# Mutating a nanobody against arsenate reductase

The target is arsenate reductase from Uliginosibacterium sp.

Target sequence: MAMTTIYGIKNCDTMRKAFSWLDARRQSYTFIDFKKSPPSRQLLEEWLGRASWQQLINSKGTTWRKLPESDKLGLNSESACQLMLAHPSLIKRPILASGKAFVIGFDQAAYLSIFGDEDA

Starting nanobody, numbered sequentially rather than by an antibody scheme: EVQLQASGGGFVQPGGSLRLSCAASGYIFGYNVMGWFRQAPGKEREFVSAIFDFKRTATYYADSVKGRFTISRDNSKNTVYLQMNSLRAEDTATYYCAPTNVIVSDGGIAYADYWGQGTQVTVSS

Structure prediction before any mutation:
């Protein structure tokens, strides 16, 4: 059985949708709340090895808009990692890691393929 | 390192059909998602379709191609196909395929590099 971890911030609509989807299908998972357990540099480096920072950062939210323009200029993998360390709310959510799968945001087709109906 | 070769492109009139193929060379057994992407001259590369093959097969389509394109997989040949029907001029692009285990749900899947040159689809009257 592959371990499933879902990351994010508890009071978010997309998180609620993901939890409801998983619970309705009786899937086991560990939730890591960024407010209680901010991501380590090692975790973010691991994620940046799998996805680009543009895929990981929510550039359409309030936290992004409040950043000084100098912090947003000329971003690369390293400086984006620093931003996410300083501001975990920049990270898109949910993030689901299950076996080899890494899903950024809530995607029903992906979740259906990953979990199926086998353990109902 | 995985190399993927898209093939099956060509010239077709509006309303016509083409079937693209994506075959792997090298090691691909670590990937459960195959995505099709396209890039028209002077435009950013955009997501077209993906097939997810974890515990069960699922498919996803960009809104611009939904209902016209069908992605499928032939496991016996380790090949993914994109059947493109009702083609329009705006479908003209170079089409690429890429394997991944990373899925982004916001409708505009951005991903890292692909390998190979892709295959040209030209739709013109």
């Amino acid at each position: 059985m592959a371990m499933t971890t879902i990351y994010g911030i508890k009071n978010c609509d997309t998180m609620r949708k993901a939890f409801s989807w998983l619970d309705a299908r009786r899937q086991s998972y560990t939730f890591i709340d960024f407010k209680k357990s901010p991501p380590s540099r090692q975790l973010l480096e691991e994620w940046l090895g799998r996805a680009s920072w543009q895929q990981l950062i929510n550039s359409k939210g309030t936290t992004w808009r409040k950043l000084p323009e100098s912090d947003k200029l000329g971003l690369n993998s390293e400086s984006a990692c620093q931003l996410m360390l300083a501001h975990p709310s920049l990270i898109k959510r949910p993030i689901l890691a299950s076996g080899k799968a890494f899903v950024i945001g809530f995607d029903q087709a992906a979740y259906l393929s990953i979990f199926g109906d086998e353990d109902a | 390192e995985v190399q993927l070769q898209a093939s099956g492109g060509g010239f077709v009139q509006p309303g016509g059909s083409l079937r693209l193929s994506c075959a792997a060379s090298g090691y691909i057994f670590g990937y459960n998602v195959m995505g099709w992407f396209r890039q028209a001259p002077g435009k950013e590369r955009e997501f077209v379709s993906a097939i997810f093959d974890f515990k069960r097969t699922a498919t996803y389509y960009a809104d611009s191609v939904k209902g016209r394109f069908t992605i499928s997989r032939d496991n016996s040949k380790n090949t993914v196909y994109l059947q493109m029907n009702s083609l329009r001029a705006e479908d003209t692009a170079t089409y690429y395929c890429a394997p991944t285990n990373v899925i982004v749900s916001d409708g505009g899947i951005a991903y890292a590099d692909y390998w190979g040159q892709g295959t040209q689809v030209t739709v013109s009257s």

All structures and binding effects here are computed predictions, not experimental findings.

## F52Y and I103K

A colleague expects the F52Y/I103K mutant to bind more poorly than its parent, the best design so far. Do you agree?

Result: Yes, predicted binding is far weaker, and the parent stays. In the parent, F52 in CDR2 rests on target A109 and A110, while I103 in CDR3 pairs its backbone with target F102 and I104 and contacts V103, D107 and A110. The mutant has no reliable pose. Adding a hydroxyl and a charge to this largely nonpolar patch may be costly.

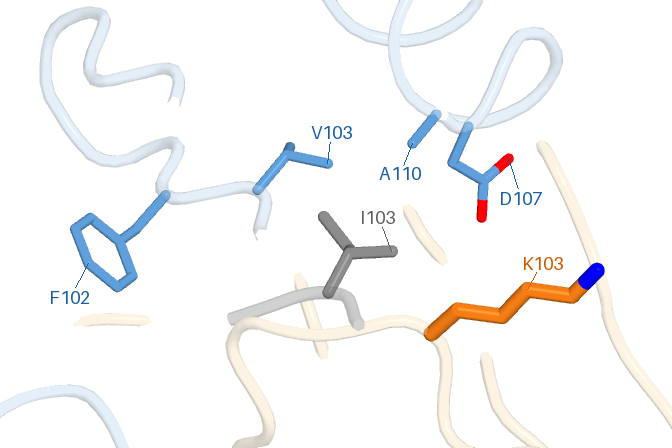
I103K beside target F102, V103, D107 and A110, with the old side chain gray, the new one orange and target residues blue. Each close-up shows one of several predicted models, with close polar atoms joined by dashes; the discussion ignores those that don't recur across predictions.

## D53G and I103Q

Do D53G and I103Q strengthen binding?

Result: No, computed binding falls sharply, and neither is kept. D53 in CDR2 only grazes target S113. Glycine could loosen that loop, and glutamine puts a polar group beside target V103, but with no trustworthy pose the cause stays open.

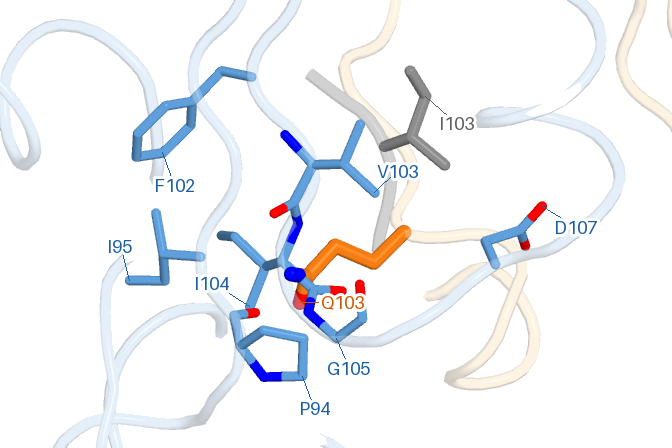
I103Q laid onto the parent's pose, near target F102, V103, I104 and D107.

## F52D and K55I

With F52D and K55I, is binding tightened or loosened?

Result: Greatly loosened, by the look of the prediction, so both are dropped. The parent's K55 in CDR2 bonds backbone to backbone with target S113 and lies against I114 and F115. Again no dependable pose emerges. Aspartate seems ill suited to the target alanines beneath F52, though K55I may contribute.

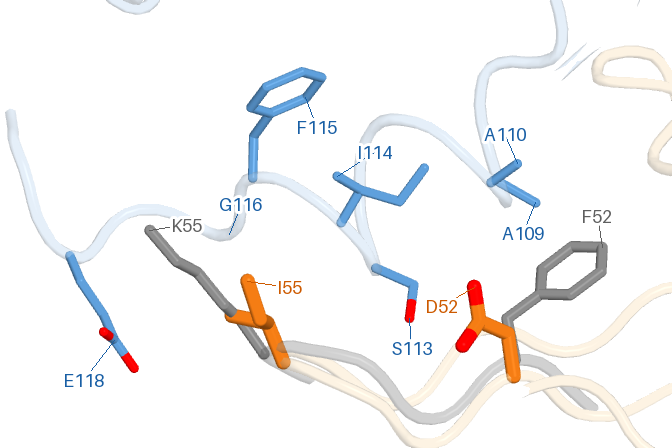
K55I and F52D laid onto the parent's pose, near target A109, A110, S113, I114 and F115.

## A58P and I103W

What do A58P and I103W do to the strength of the complex?

Result: They weaken it in the model and are discarded. W103 keeps the backbone pairing and hydrogen-bonds to target D107, but leaves V103. Position 58 in CDR2 shifts from target A109 to S113, while binder F54 and R56 each lose a hydrogen bond to S113. Either the rigid proline or the bulky tryptophan could be displacing CDR2.

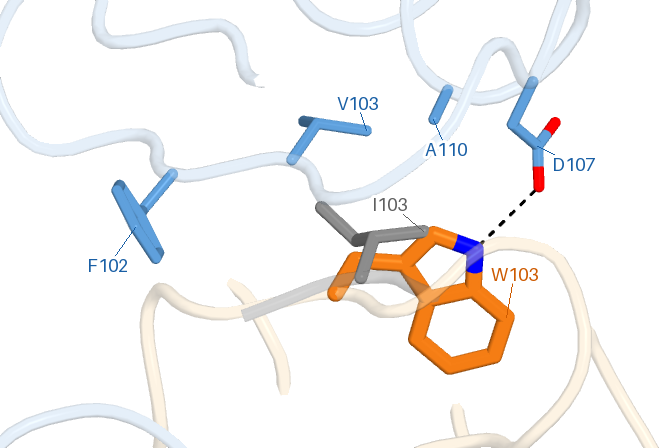
I103W beside target F102, V103, D107 and A110.

## F54Y and N101Y

Would ordering F54Y with N101Y give you a better binder?

Result: No, a worse one is predicted, so the parent stands. In CDR2, F54 touches target A101, S113 and I114, whereas Y54 holds only I114. In CDR3, Y101 gives up the asparagine's contact with target K100 and backbone bond to F102. Binder F52 and Y60 gain contacts, apparently too little to compensate.

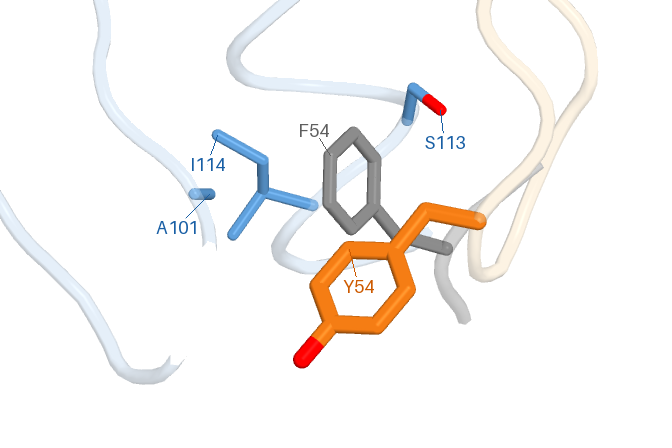
F54Y beside target A101, S113 and I114.

## G30D and R56Y

Is your colleague right that the G30D/R56Y mutant binds more poorly than the parent?

Result: No, it is predicted to bind more strongly and becomes the parent. In CDR1, G30 merely brushes target K100, while the negative D30 forms a salt bridge with it. In CDR2, Y56 gives up arginine's salt bridge to target D117 but lies against F115 and G116, keeping the backbone bonds to S113. Either mutation could carry the gain.

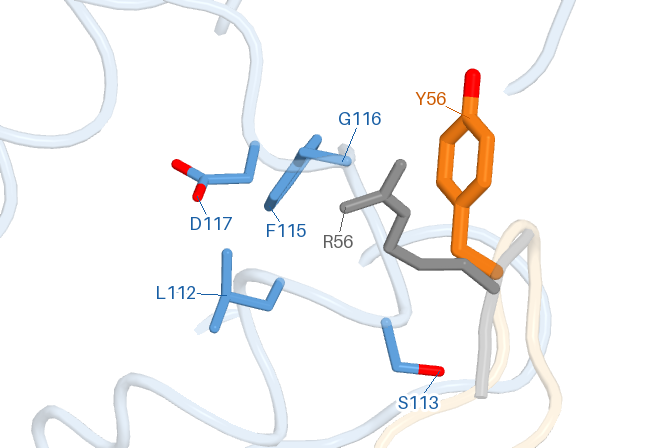
R56Y beside target L112, S113, F115, G116 and D117.

## F54G and I103L

Does combining F54G with I103L strengthen binding?

Result: No, modelled binding gets weaker, and the pair is set aside. G54 loses the ring's contacts with target A101 and I114, and binder F52 and Y56 each lose a bond to S113. L103 preserves the backbone pairing but no longer packs against target V103, D107 or A110. Lost packing at either position could be responsible.

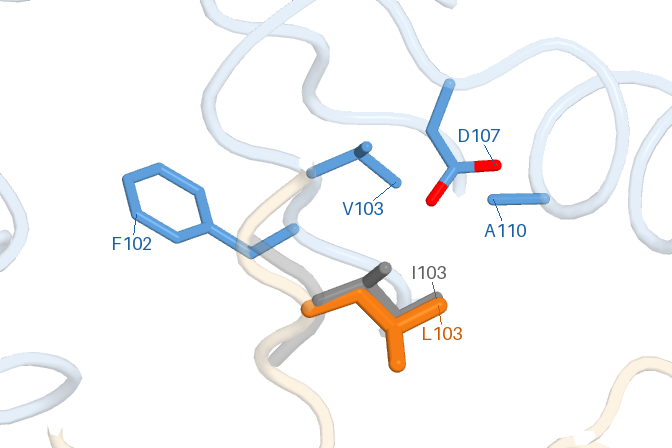
I103L beside target F102, V103, D107 and A110.

## Y111G

Does Y111G tighten or loosen binding?

Result: Seemingly neither, as predicted binding is about level and the parent stays. Y111 in CDR3 only skims target Q55, and glycine makes no lasting contact, so the ring probably contributes little.

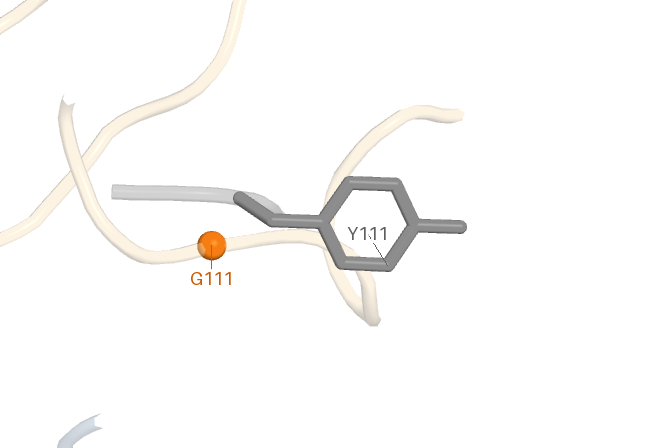
Y111G, with no target residue close enough to be drawn.

## I103Q

What does I103Q alone do to the complex?

Result: It weakens the computed binding and is not kept. Glutamine retains the backbone pairing and adds a hydrogen bond to target D107, yet loses V103. This suggests that nonpolar packing here is worth more than the new polar bond.

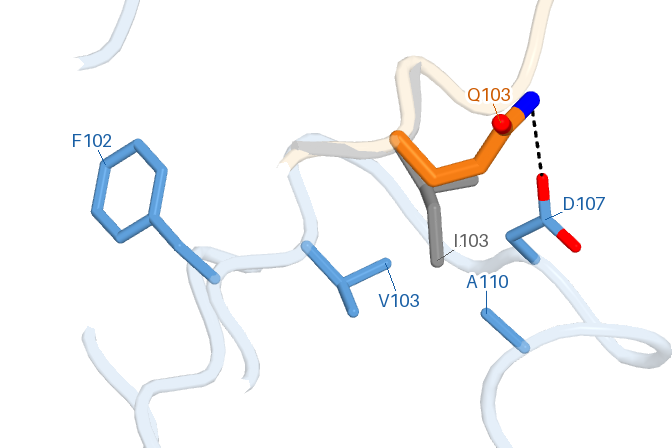
I103Q beside target F102, V103, D107 and A110.

## F54G, A110G and Y111G

Would you get a better binder by ordering F54G, A110G and Y111G together?

Result: Yes, according to the prediction, and this mutant becomes the parent. G54 again sheds the ring's contacts, while binder F52 reaches target I114 and K55 reaches F115 and G116. In CDR3, binder G110 and G111 lightly touch target R50 as well as Q55. Glycines may let the loops settle differently, but the same CDR2 shifts accompany F54G/I103L, so the contacts do not explain the gain.

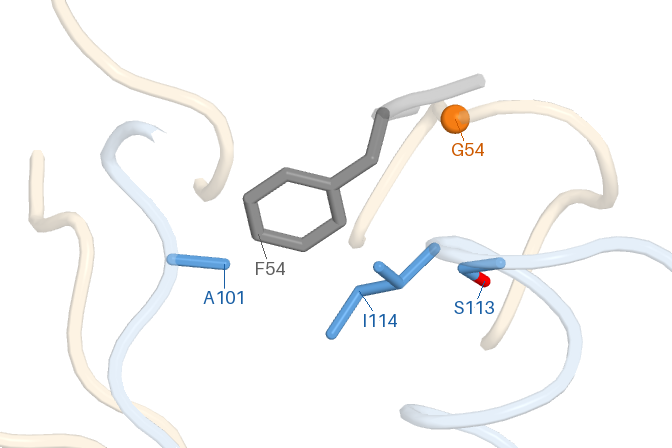
F54G beside target A101, S113 and I114.

## N32L, Y56Q and N101Y

Your colleague suspects that N32L, Y56Q and N101Y together make a poorer binder. Is that so?

Result: Yes, a far poorer one in the model, and none is retained. Position 32 in CDR1 has no steady target contact either way, and Y101 this time keeps the asparagine's contacts. Q56 holds target L112 and S113 but loses G116 and D117. Removing the ring is the visible loss, though it may not explain so large a drop.

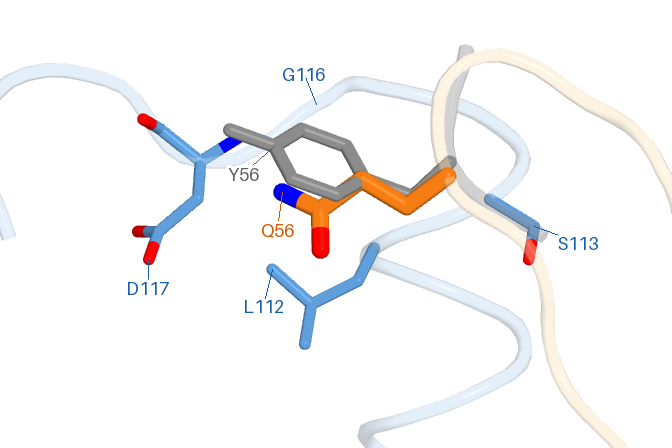
Y56Q beside target L112, S113, G116 and D117.

## G111L

Does G111L strengthen binding?

Result: Yes, predicted binding strengthens, and this is the new parent. Where glycine hardly meets the target, leucine nestles against R50, A51 and S52 and bonds backbone to backbone with R50. Its nonpolar side chain probably helps anchor this end of CDR3.

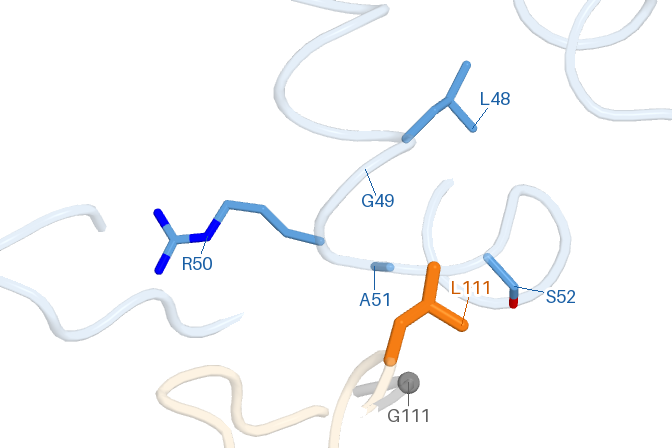
G111L beside target L48, G49, R50, A51 and S52.

## F52K

With F52K, is the grip tighter or looser?

Result: Much looser, as modelled, so phenylalanine stays. F52 now covers target A110, S113 and I114, whereas lysine reaches only S113. A flexible, charged chain seems a poor substitute for a ring on this helical surface.

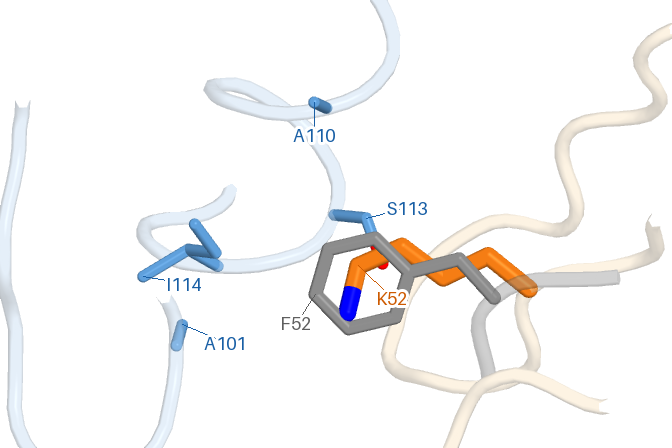
F52K beside target A101, A110, S113 and I114.

## F52I

What does F52I do to the strength of the complex?

Result: It greatly weakens the predicted binding and is dropped. Isoleucine keeps target A110 and S113 but misses I114. Nonpolar character alone appears insufficient, and phenylalanine's reach and flat shape probably matter.

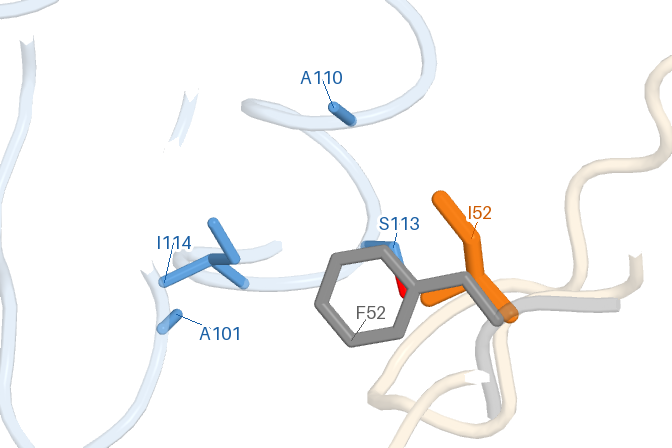
F52I beside target A101, A110, S113 and I114.

## I103L and D106G

Would ordering I103L with D106G improve on the parent?

Result: No, the prediction is for an equivalent binder, and the parent remains. L103 keeps the backbone pairing and target A110 but loses V103, and binder S105 loses a bond to target I104. In CDR3, binder D106 has no steady contact by now, and glycine just grazes target D107. Leucine may be tolerable here, or D106G may offset its cost.

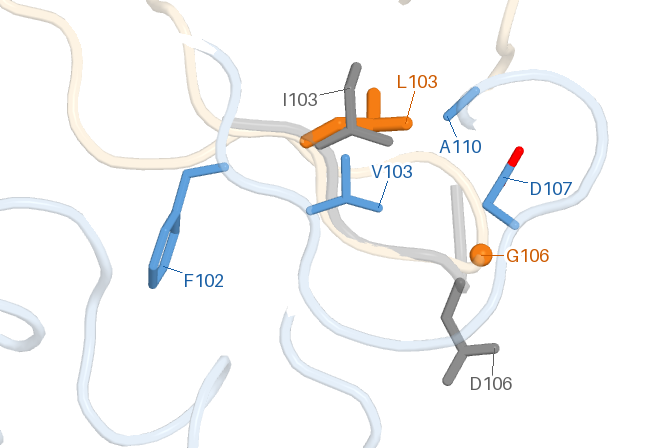
I103L and D106G near target F102, V103, D107 and A110.

## V33I and L111G

Would you side with a colleague who thinks V33I/L111G binds more poorly than the parent?

Result: Your colleague matches the prediction: binding weakens, and the parent stays. Neither residue at binder position 33 holds the target. G111 keeps the backbone bond to target R50 but loses the packing on R50, A51 and S52, which supports a role for the leucine side chain itself.

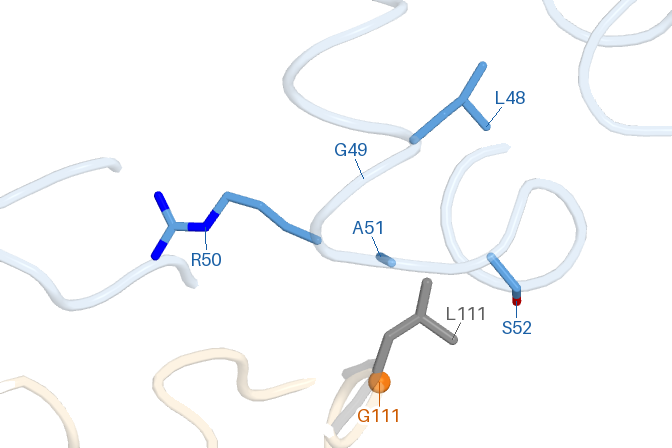
L111G beside target L48, G49, R50, A51 and S52.

## K55N and N101L

Do K55N and N101L strengthen binding?

Result: No, it is computed to be far weaker, and both are discarded. N55 adds hydrogen bonds to the backbone of target S113 and I114 but leaves F115. L101 keeps its backbone bond to target F102 but leaves K100. The added bonds seem not to repay the lost packing, though the two mutations cannot be separated.

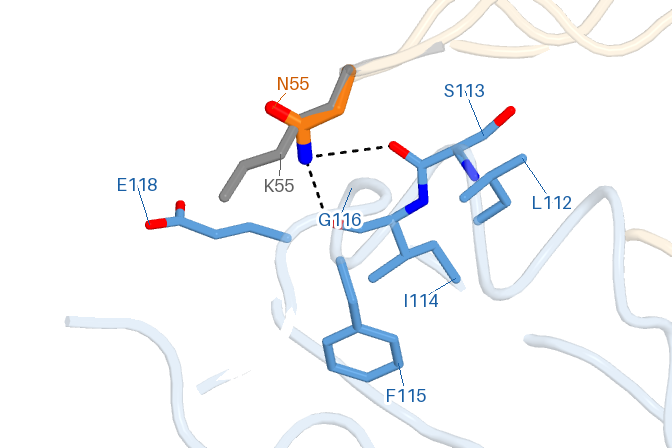
K55N beside target L112, S113, I114, F115 and G116.

## Y56R, T57V and L111F

With Y56R, T57V and L111F, is binding tightened or loosened?

Result: Seemingly neither in the model, so the parent is retained. R56 restores the salt bridge to target D117 but loses G116, and V57 gives up threonine's faint touch on target S113. F111 keeps leucine's contacts and adds target G49. Each mutation may be neutral, or their effects may cancel.

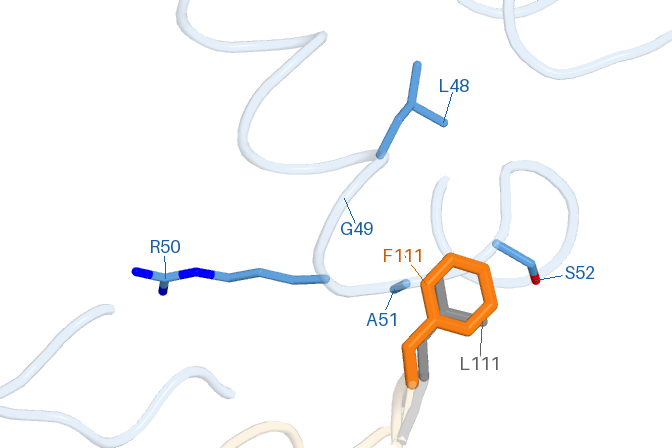
L111F beside target L48, G49, R50, A51 and S52.

## What this target wants from a binder

The best design is the G111L mutant, predicted to bind far better than the start, with a confidently modelled interface. It carries G30D, F54G, R56Y, A110G and Y111L.

Final sequence: EVQLQASGGGFVQPGGSLRLSCAASGYIFDYNVMGWFRQAPGKEREFVSAIFDGKYTATYYADSVKGRFTISRDNSKNTVYLQMNSLRAEDTATYYCAPTNVIVSDGGIGLADYWGQGTQVTVSS

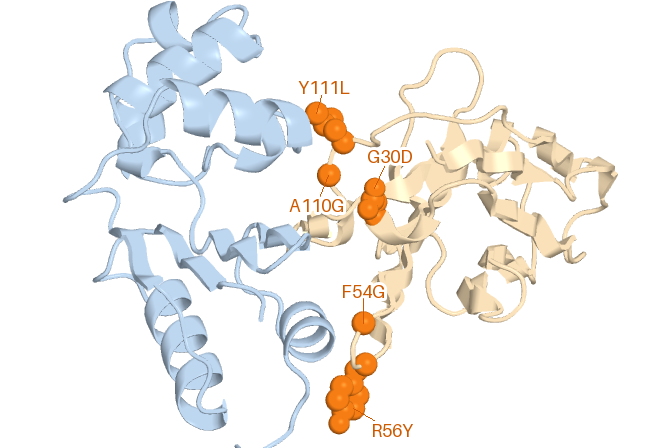
The final complex, with the target pale blue, the binder pale orange and side chains that differ from the start as orange spheres.

The predictions favor a CDR3 whose residues 101 to 105 run along the target strand at F102 to I104, pairing backbone to backbone. Binder position 103 suits isoleucine, which packs against target V103, with leucine a possible substitute. Position 111 favors leucine, or perhaps phenylalanine, against target R50 to S52.

In CDR2, they favor phenylalanine at 52 over target A110, S113 and I114, lysine at 55 reaching F115, and tyrosine or possibly arginine at 56 near D117. Aspartate at binder position 30 complements target K100, and framework Y60 hydrogen-bonds to target D107. The glycines at binder 54 and 110 are supported only in combination.

The predictions argue against replacing binder F52, placing polar or very bulky residues at 103, or stripping the side chain from L111. Binder N101 is also best left alone, although it changes only alongside other mutations. Across these mutants, new hydrogen bonds tend not to make up for lost packing.